The target is an EthD domain-containing protein.

Target sequence: MRGGRRASCLRLPIKWMTLMAKLVFFLKRKSDITPEQFREHYENSHVRLAQKYIGHLLTGYVRNYPTFAALDPSNVPAGTQPSPHDIGYDAITEMRVKDMAAIEEIGRIFNDPAIQPVLKADERKFLDDKATVMILCDERDTGVAFTQEPTTVLA

Starting binder sequence: MSFASRFDAETGVWRLDGPITREEIEDLLAQLADGDPEEIFARLSERDLRRLFILLMMYFYNNPELRDPELQARIVEAYDRSLARR

Folding the sequences together gives this model.
Amino acid sequence: MRGGRRASCLRLPIKWMTLMAKLVFFLKRKSDITPEQFREHYENSHVRLAQKYIGHLLTGYVRNYPTFAALDPSNVPAGTQPSPHDIGYDAITEMRVKDMAAIEEIGRIFNDPAIQPVLKADERKFLDDKATVMILCDERDTGVAFTQEPTTVLA
Amino acid sequence: MSFASRFDAETGVWRLDGPITREEIEDLLAQLADGDPEEIFARLSERDLRRLFILLMMYFYNNPELRDPELQARIVEAYDRSLARR
């Protein structure tokens, strides 16, 4: 009988679901620096500090800097052009981890008395740290390699 | 808004539905300071306990002037014991 392969050859185990945990940070720059200065400090200083202290816990570390915002025109004042920075944040940062235990360990490291002042001092050079929002995500990634073939129709 | 409002007297458990405000976190920290953190943690599901721990760690990180190192250590120790008993 043709029609072949109906089952996906890839199945995620229950433990795989916990390996897809993700922290997402919404970051706002200090009011007295430009987006370019914010980006430069983040990429050249803060990323390196984060990698030093928590990089061993990460399976992904991504900074997204908005470059364009599509806003509903009815929500902007007449005669204005929306800026990507009008969304209220200057970076959206993703930290992928293998499980919840890694997130807990990040929390412990962030509060270590030898580490916390170093990280916080660097953040205060470029962040409005009171505006930071962190969310915990259950990441679902379809991936491009898992596309199923269409069912063949018999003529 | 008080963290006490999240206690369901009929079930004996704390509910963490929806956003938790800064005022609720500060009320919870006062209760943890006055009482036994392990007793409060025992009334949370494991999932909610883990989420609460992350929230408390984020609060301490973002408010270093308000940290009480002794209370923080008690919270971490009680959290570890509460997880181990599950």

All structures and binding outcomes here are computer predictions, not measurements.

## Mutant 1

Q: Could changing Met57 to Gln and Pro64 to Gln give the binder a tighter hold on the target?

A: No, the predicted hold stays similar, and the starting design remains the baseline. In the binder's third helix, Gln57 does what methionine does, resting on target Gly107 and keeping a backbone hydrogen bond with target Asn111. In the following loop, Gln64 replaces proline's faint contacts with a hydrogen bond to target Arg124, but the pair brings no clear benefit.

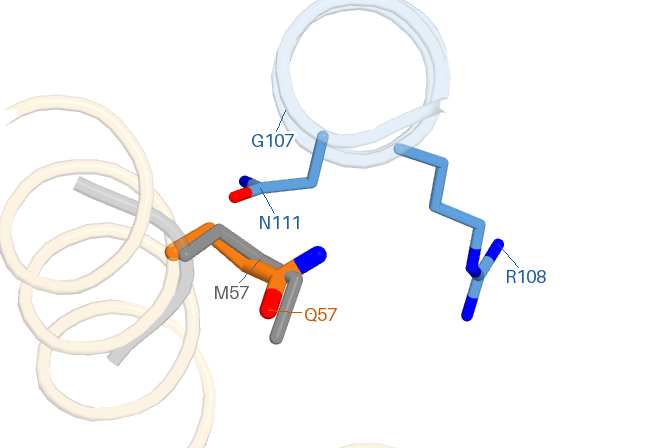
Met57 to Gln near target Gly107, Arg108 and Asn111, with the old side chain gray, the new one orange and target residues blue. Throughout, dashed lines are the polar contacts of just the one model drawn; a bond that most other predictions lack is treated as absent in the text.

## Mutant 2

Q: Could changing Asn62 to Gln and Asn63 to Trp weaken the interaction?

A: Unlikely; it is predicted to strengthen it, and both changes enter the baseline. At the end of helix 3, Asn62 hydrogen-bonds to target Lys120, whereas the longer Gln62 bonds to the backbone of target Asp129 and Lys130. Loop residue 63, previously without a steady partner, now lays a tryptophan ring against that same Lys130. Either change could contribute.

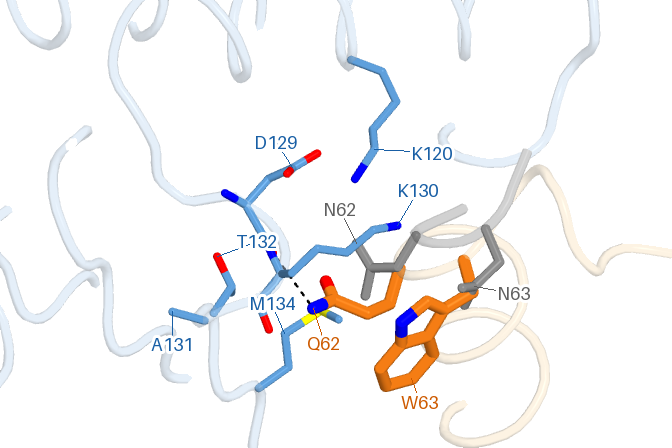
Asn62 to Gln and Asn63 to Trp, with target residues including Lys120, Asp129 and Lys130.

## Mutant 3

Q: Is the mutant with Ile54 to Leu and Gln62 to Ile predicted to improve on the baseline?

A: No, it is a predicted step backward and is dropped. On helix 3, Leu54 keeps target Ile103 but trades target Met100 and Glu104 for Leu136. Ile62 only grazes target Lys120, and its hydrocarbon side chain cannot replace glutamine's hydrogen bonds to the target backbone. That loss is a plausible cause, though the two changes are not separated.

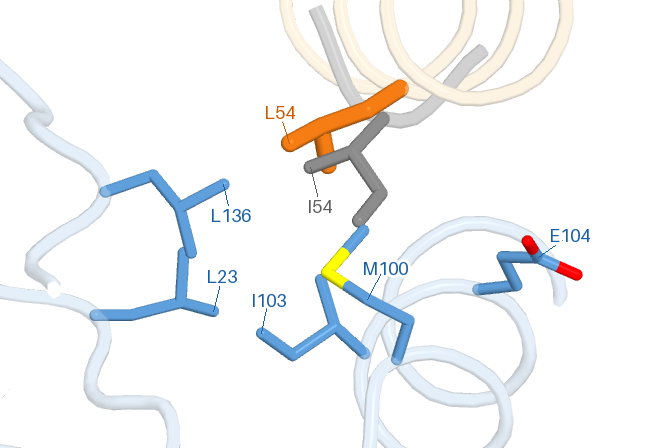
Ile54 to Leu among target Leu23, Met100, Ile103, Glu104 and Leu136.

## Mutant 4

Q: Could changing Ile54 to Val give the binder a tighter hold?

A: Yes, a tighter hold is predicted, and Val54 joins the baseline. Valine keeps isoleucine's branching near the backbone but is one carbon smaller. It still sits against target Ile103 and Glu104 while letting go of Met100. With no new contact to explain the gain, an easier fit for the smaller side chain is only a possibility.

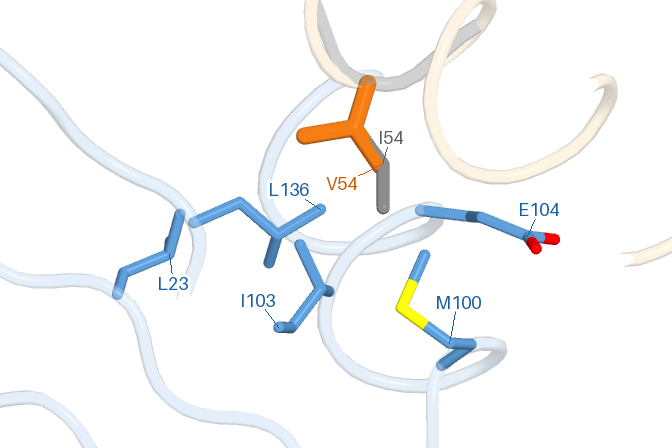
Ile54 to Val among target Leu23, Met100, Ile103, Glu104 and Leu136.

## Mutant 5

Q: Could changing Arg47 to Glu weaken the interaction?

A: Unlikely; predicted binding stays similar, and the baseline keeps Arg47. Reversing this charge on helix 3 removes a salt bridge to target Asp138. However, binder Arg51, one helical turn along, forms its own bridge to that aspartate, which may make up for the loss.

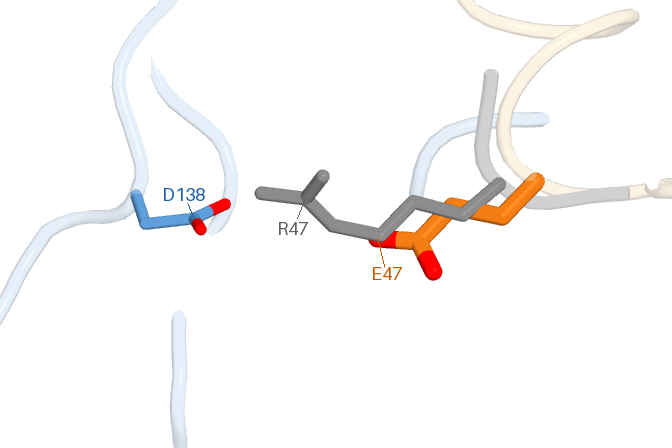
Arg47 to Glu near target Asp138.

## Mutant 6

Q: Is changing Gln72 to Tyr predicted to improve on the baseline?

A: Yes, it is a predicted improvement and is carried forward. From helix 4, glutamine hardly reaches target Asn111, while tyrosine's broad ring settles against it. Binder Met58 also gains contact with target Leu23. Fuller packing probably accounts for the benefit.

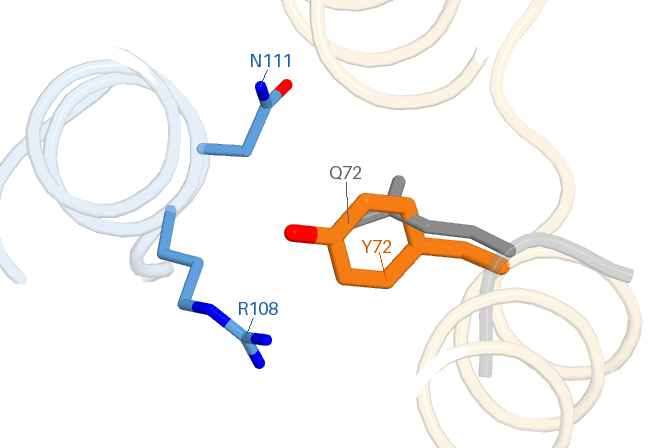
Gln72 to Tyr beside target Arg108 and Asn111.

## Mutant 7

Q: Could changing Thr11 to Ser tighten the binder's hold?

A: No, the computed hold is much the same, so Thr11 stays. Neither small hydroxyl side chain makes lasting contact with the target from this loop. Elsewhere, binder Arg67 comes to rest on target Asn111, without evident benefit.

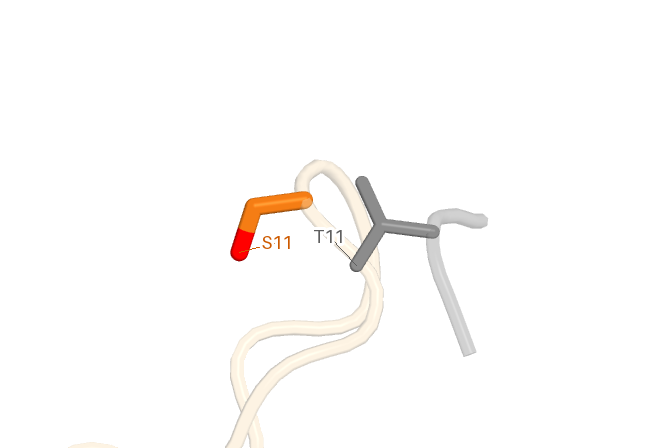
Thr11 to Ser, with no target residue close enough to draw.

## Mutant 8

Q: Could changing Phe53 to Tyr weaken the interaction?

A: Yes, it is predicted to weaken it, and Phe53 is retained. On helix 3, phenylalanine lies against target Glu104 and Arg108, but tyrosine keeps only the glutamate. Other contacts also go: binder Met58 with target Leu23, binder Tyr61's backbone hydrogen bond with target Lys120, and binder Glu65's salt bridge with target Lys130. The added hydroxyl may fit poorly and nudge the helix out of place.

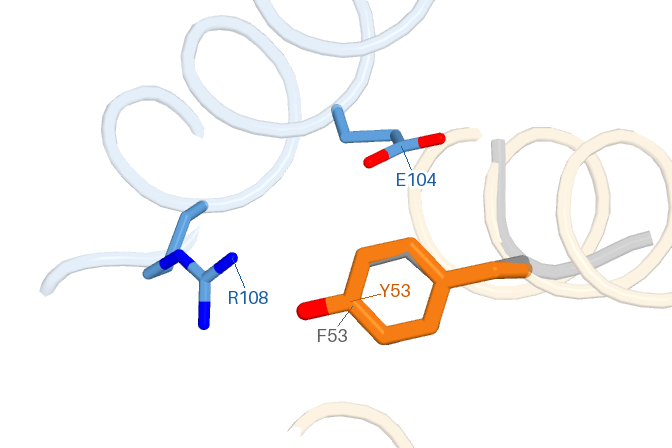
Phe53 to Tyr beside target Glu104 and Arg108.

## Mutant 9

Q: Is changing Tyr61 to Glu expected to be an improvement on the baseline?

A: No, it is a predicted step backward and is not kept. Near the end of helix 3, Tyr61 nestles among target Phe110, Gln116, Lys120 and Glu123, and hydrogen-bonds to the last. Of these, glutamate retains only Phe110. A smaller, charged side chain seems unable to replace the ring, even though binder Arg67 gains a hydrogen bond to target Gln116.

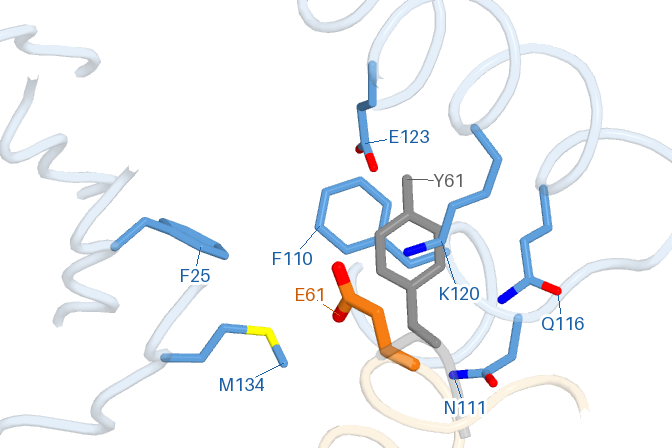
Tyr61 to Glu, with target residues including Phe110, Gln116, Lys120 and Glu123.

## Mutant 10

Q: Could changing Arg50 to Tyr and Tyr61 to Ala give a tighter hold?

A: No, the predicted hold is far looser, and both helix 3 changes are discarded. Tyr50 lies against target Met100, Ile103 and Glu104 and bonds to the Met100 backbone, but lacks arginine's salt bridge to Glu104. Ala61 touches only target Phe110, and binder Gln62 loses its bonds to target Lys130. The missing charge and the missing ring at 61 may both matter, despite some new contacts nearby.

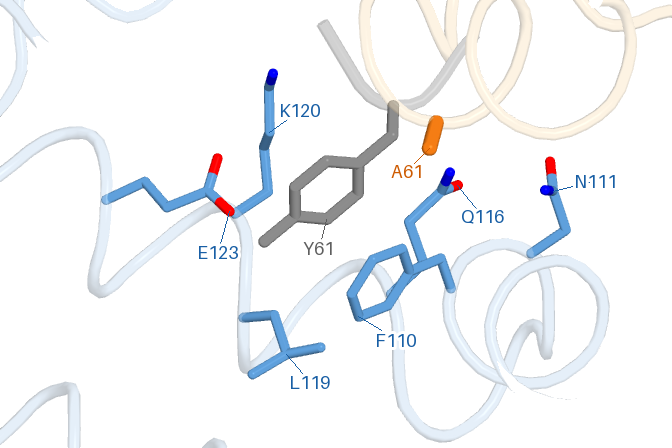
Tyr61 to Ala, with target residues including Phe110, Gln116, Lys120 and Glu123.

## Mutant 11

Q: Could changing Arg50 to Met weaken the interaction?

A: Yes, modelled binding weakens, so Arg50 remains. Methionine is long enough to keep touching target Met100, but loses both the packing and the salt bridge with target Glu104. This single change suggests that position 50 benefits from a positive charge that can reach the glutamate.

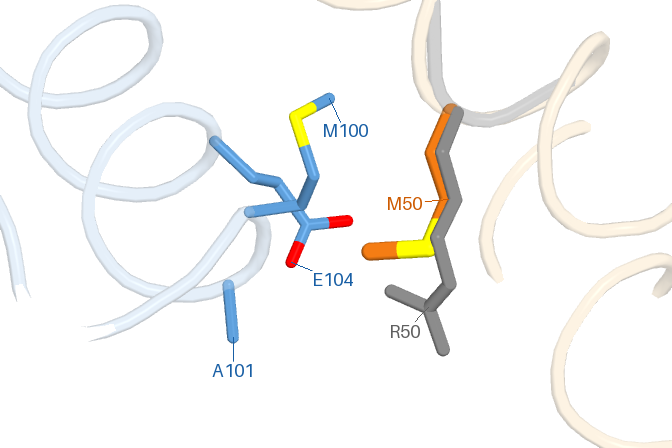
Arg50 to Met near target Met100, Ala101 and Glu104.

## Mutant 12

Q: Is the Tyr61 to Leu mutant predicted to do better than the baseline?

A: No, it is predicted to do far worse, and Tyr61 stays. Leucine finds the hydrophobic target residues Phe110 and Met134 and keeps the backbone hydrogen bond with target Lys120. It gives up packing against target Gln116, Lys120 and Glu123, along with the hydrogen bond to Glu123. Hydrophobicity alone appears insufficient at this partly polar site.

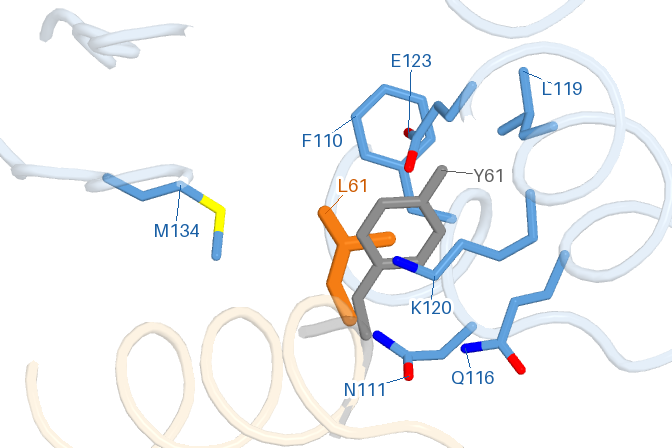
Tyr61 to Leu, with target residues including Phe110, Lys120, Glu123 and Met134.

## Mutant 13

Q: Could changing Trp14 to Phe give the binder a tighter hold?

A: Yes, the computed hold is tighter, and Phe14 enters the baseline. Neither aromatic side chain has a steady target partner from this loop, and binder Met58 actually loses its contact with target Leu23. The contacts do not explain this gain.

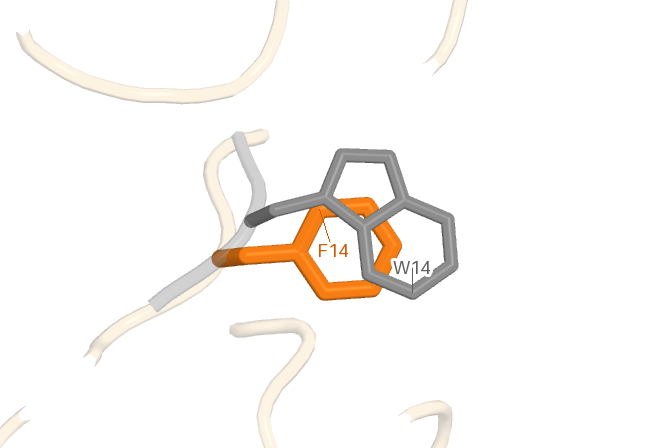
Trp14 to Phe, with no target residue close enough to draw.

## Mutant 14

Q: Could changing Gln62 to Asn weaken the interaction?

A: Yes, weaker binding is predicted, so Gln62 is kept. Asparagine offers the same amide on a side chain one carbon shorter. A backbone hydrogen bond with target Lys130 survives, but the side-chain bonds to the backbone of target Asp129 and Lys130 disappear, as does binder Tyr61's backbone bond with target Lys120. Because binder Trp63 is unchanged, this supports a role for glutamine itself, probably through its reach.

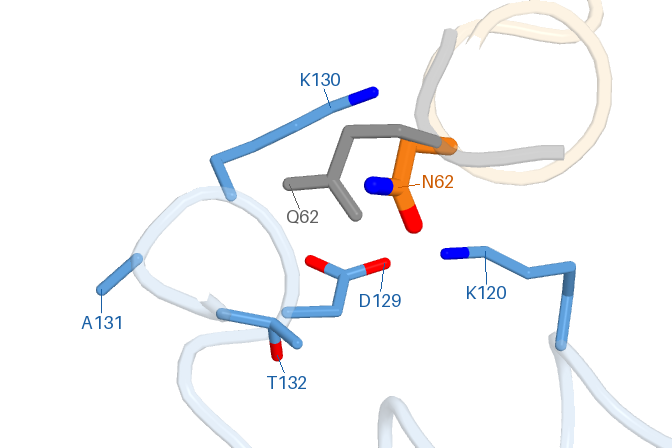
Gln62 to Asn, with target residues including Lys120, Asp129 and Lys130.

## Mutant 15

Q: Are Phe53 to Leu and Asp80 to Gly together predicted to improve on the baseline?

A: No, they are a large predicted step backward, and neither is kept. Leu53 loses the ring's contacts with target Glu104 and Arg108, while Gly80, in helix 4, cannot form aspartate's salt bridge to that arginine. Binder Tyr61 and Arg67 also lose hydrogen bonds with target Asn111. Depriving target Arg108 of both packing and a charge partner may explain the drop, though each change's share is unknown.

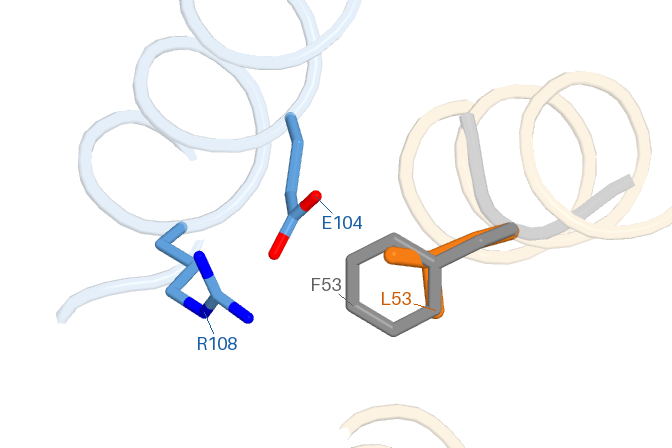
Phe53 to Leu beside target Glu104 and Arg108.

## Mutant 16

Q: Could changing Arg50 to Ala and Tyr79 to Ser tighten the hold?

A: No, the modelled hold is much looser, and the baseline stands. Ala50 still touches target Met100 and Glu104 but forms no salt bridge. In helix 4, the short Ser79 loses tyrosine's packing and hydrogen bond with the same glutamate, and binder Val54 loses touch with it too. These losses converge on target Glu104, suggesting it is an important anchor.

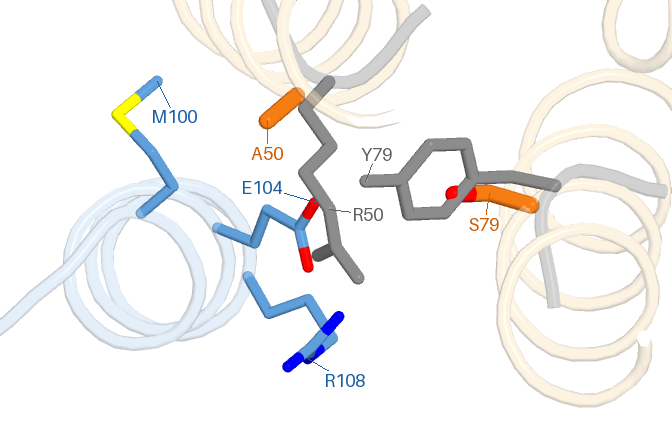
Arg50 to Ala and Tyr79 to Ser near target Met100, Glu104 and Arg108.

## Mutant 17

Q: Could changing Pro64 to Leu and Arg67 to Met weaken the interaction?

A: Yes, it is expected to weaken it greatly, so both are dropped. In the loop between helices 3 and 4, Pro64 leans on target Lys120 and Arg67 hydrogen-bonds to target Asn111. Neither replacement holds a steady contact. Binder Gln62 and Glu65 also lose their bonds to target Lys130. Removing proline's rigidity and arginine's hydrogen-bond donors together may unsettle the loop.

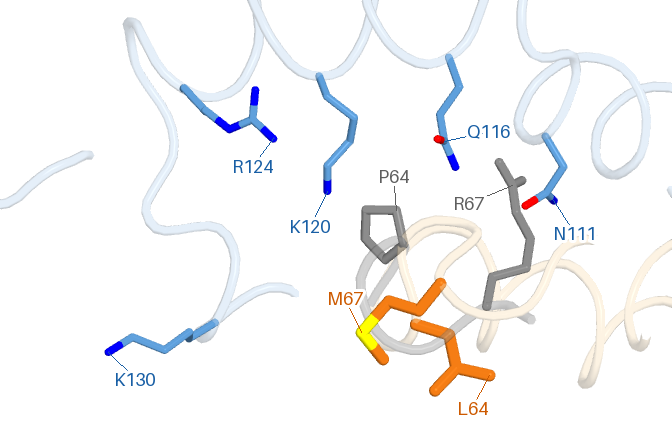
Pro64 to Leu and Arg67 to Met, with target residues including Asn111, Lys120 and Lys130.

## Mutant 18

Q: With Phe14 now in the binder, is changing Tyr61 to Glu predicted to be an improvement?

A: No, it is a large predicted step backward, and Tyr61 remains. Glutamate keeps contact with target Phe110 and forms a salt bridge with target Lys120, but sits close to the negative charge of target Glu123, which tyrosine hydrogen-bonds. Packing against target Gln116, Leu119, Lys120 and Glu123 is lost. The missing ring and the repulsion probably outweigh the new bridge.

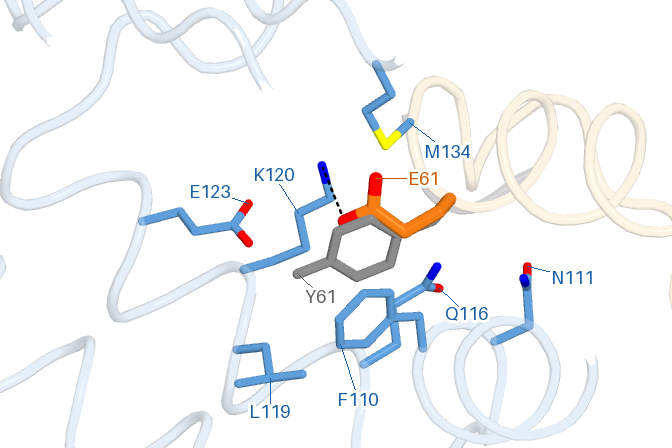
Tyr61 to Glu, with target residues including Phe110, Leu119, Lys120 and Glu123.

## The final design

The best design carries Trp14 to Phe, Ile54 to Val, Asn62 to Gln, Asn63 to Trp and Gln72 to Tyr. It is predicted to bind far better than the starting design, with a confidently modelled interface.

Final binder sequence: MSFASRFDAETGVFRLDGPITREEIEDLLAQLADGDPEEIFARLSERDLRRLFVLLMMYFYQWPELRDPELYARIVEAYDRSLARR

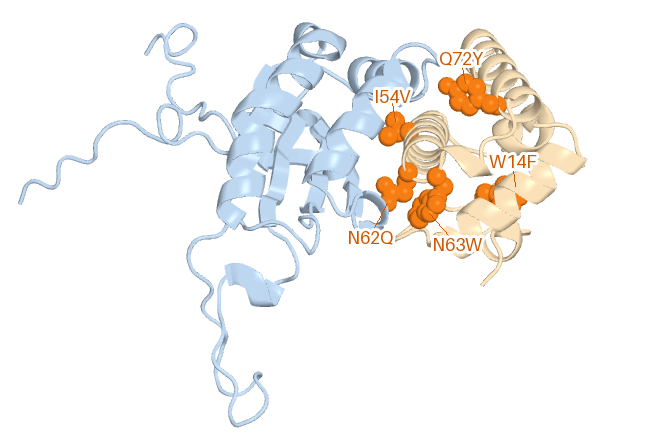
The final complex, with the target pale blue, the binder pale orange and side chains that differ from the start as orange spheres.

## What this target wants

The predictions favor an interface carried by binder helix 3, supported by the following loop and helix 4. At binder position 61 they favor tyrosine, whose ring spans the site around target Phe110 and Lys120 while its hydroxyl can bond to target Glu123. At 62 they favor glutamine, an amide long enough to reach the backbone of target Asp129 and Lys130.

Around target Glu104 and Arg108, the favored binder combines charge with close packing: positive Arg50, a plain aromatic ring at Phe53 and compact, hydrophobic Val54. Binder Tyr72 adds a ring against target Asn111. Binder Trp63, Pro64, Arg67, Tyr79 and Asp80 also look useful, though their evidence comes only from paired changes, and Phe14 is favored for reasons the contacts do not reveal.

The predictions argue against replacing binder Tyr61 with an acidic or aliphatic residue, shortening Gln62, removing the charge at 50 or adding a hydroxyl to Phe53. They also strongly disfavor stripping several partners at once from target Glu104 or Arg108, or giving up the binder loop's contacts with target Asn111 and Lys120 together.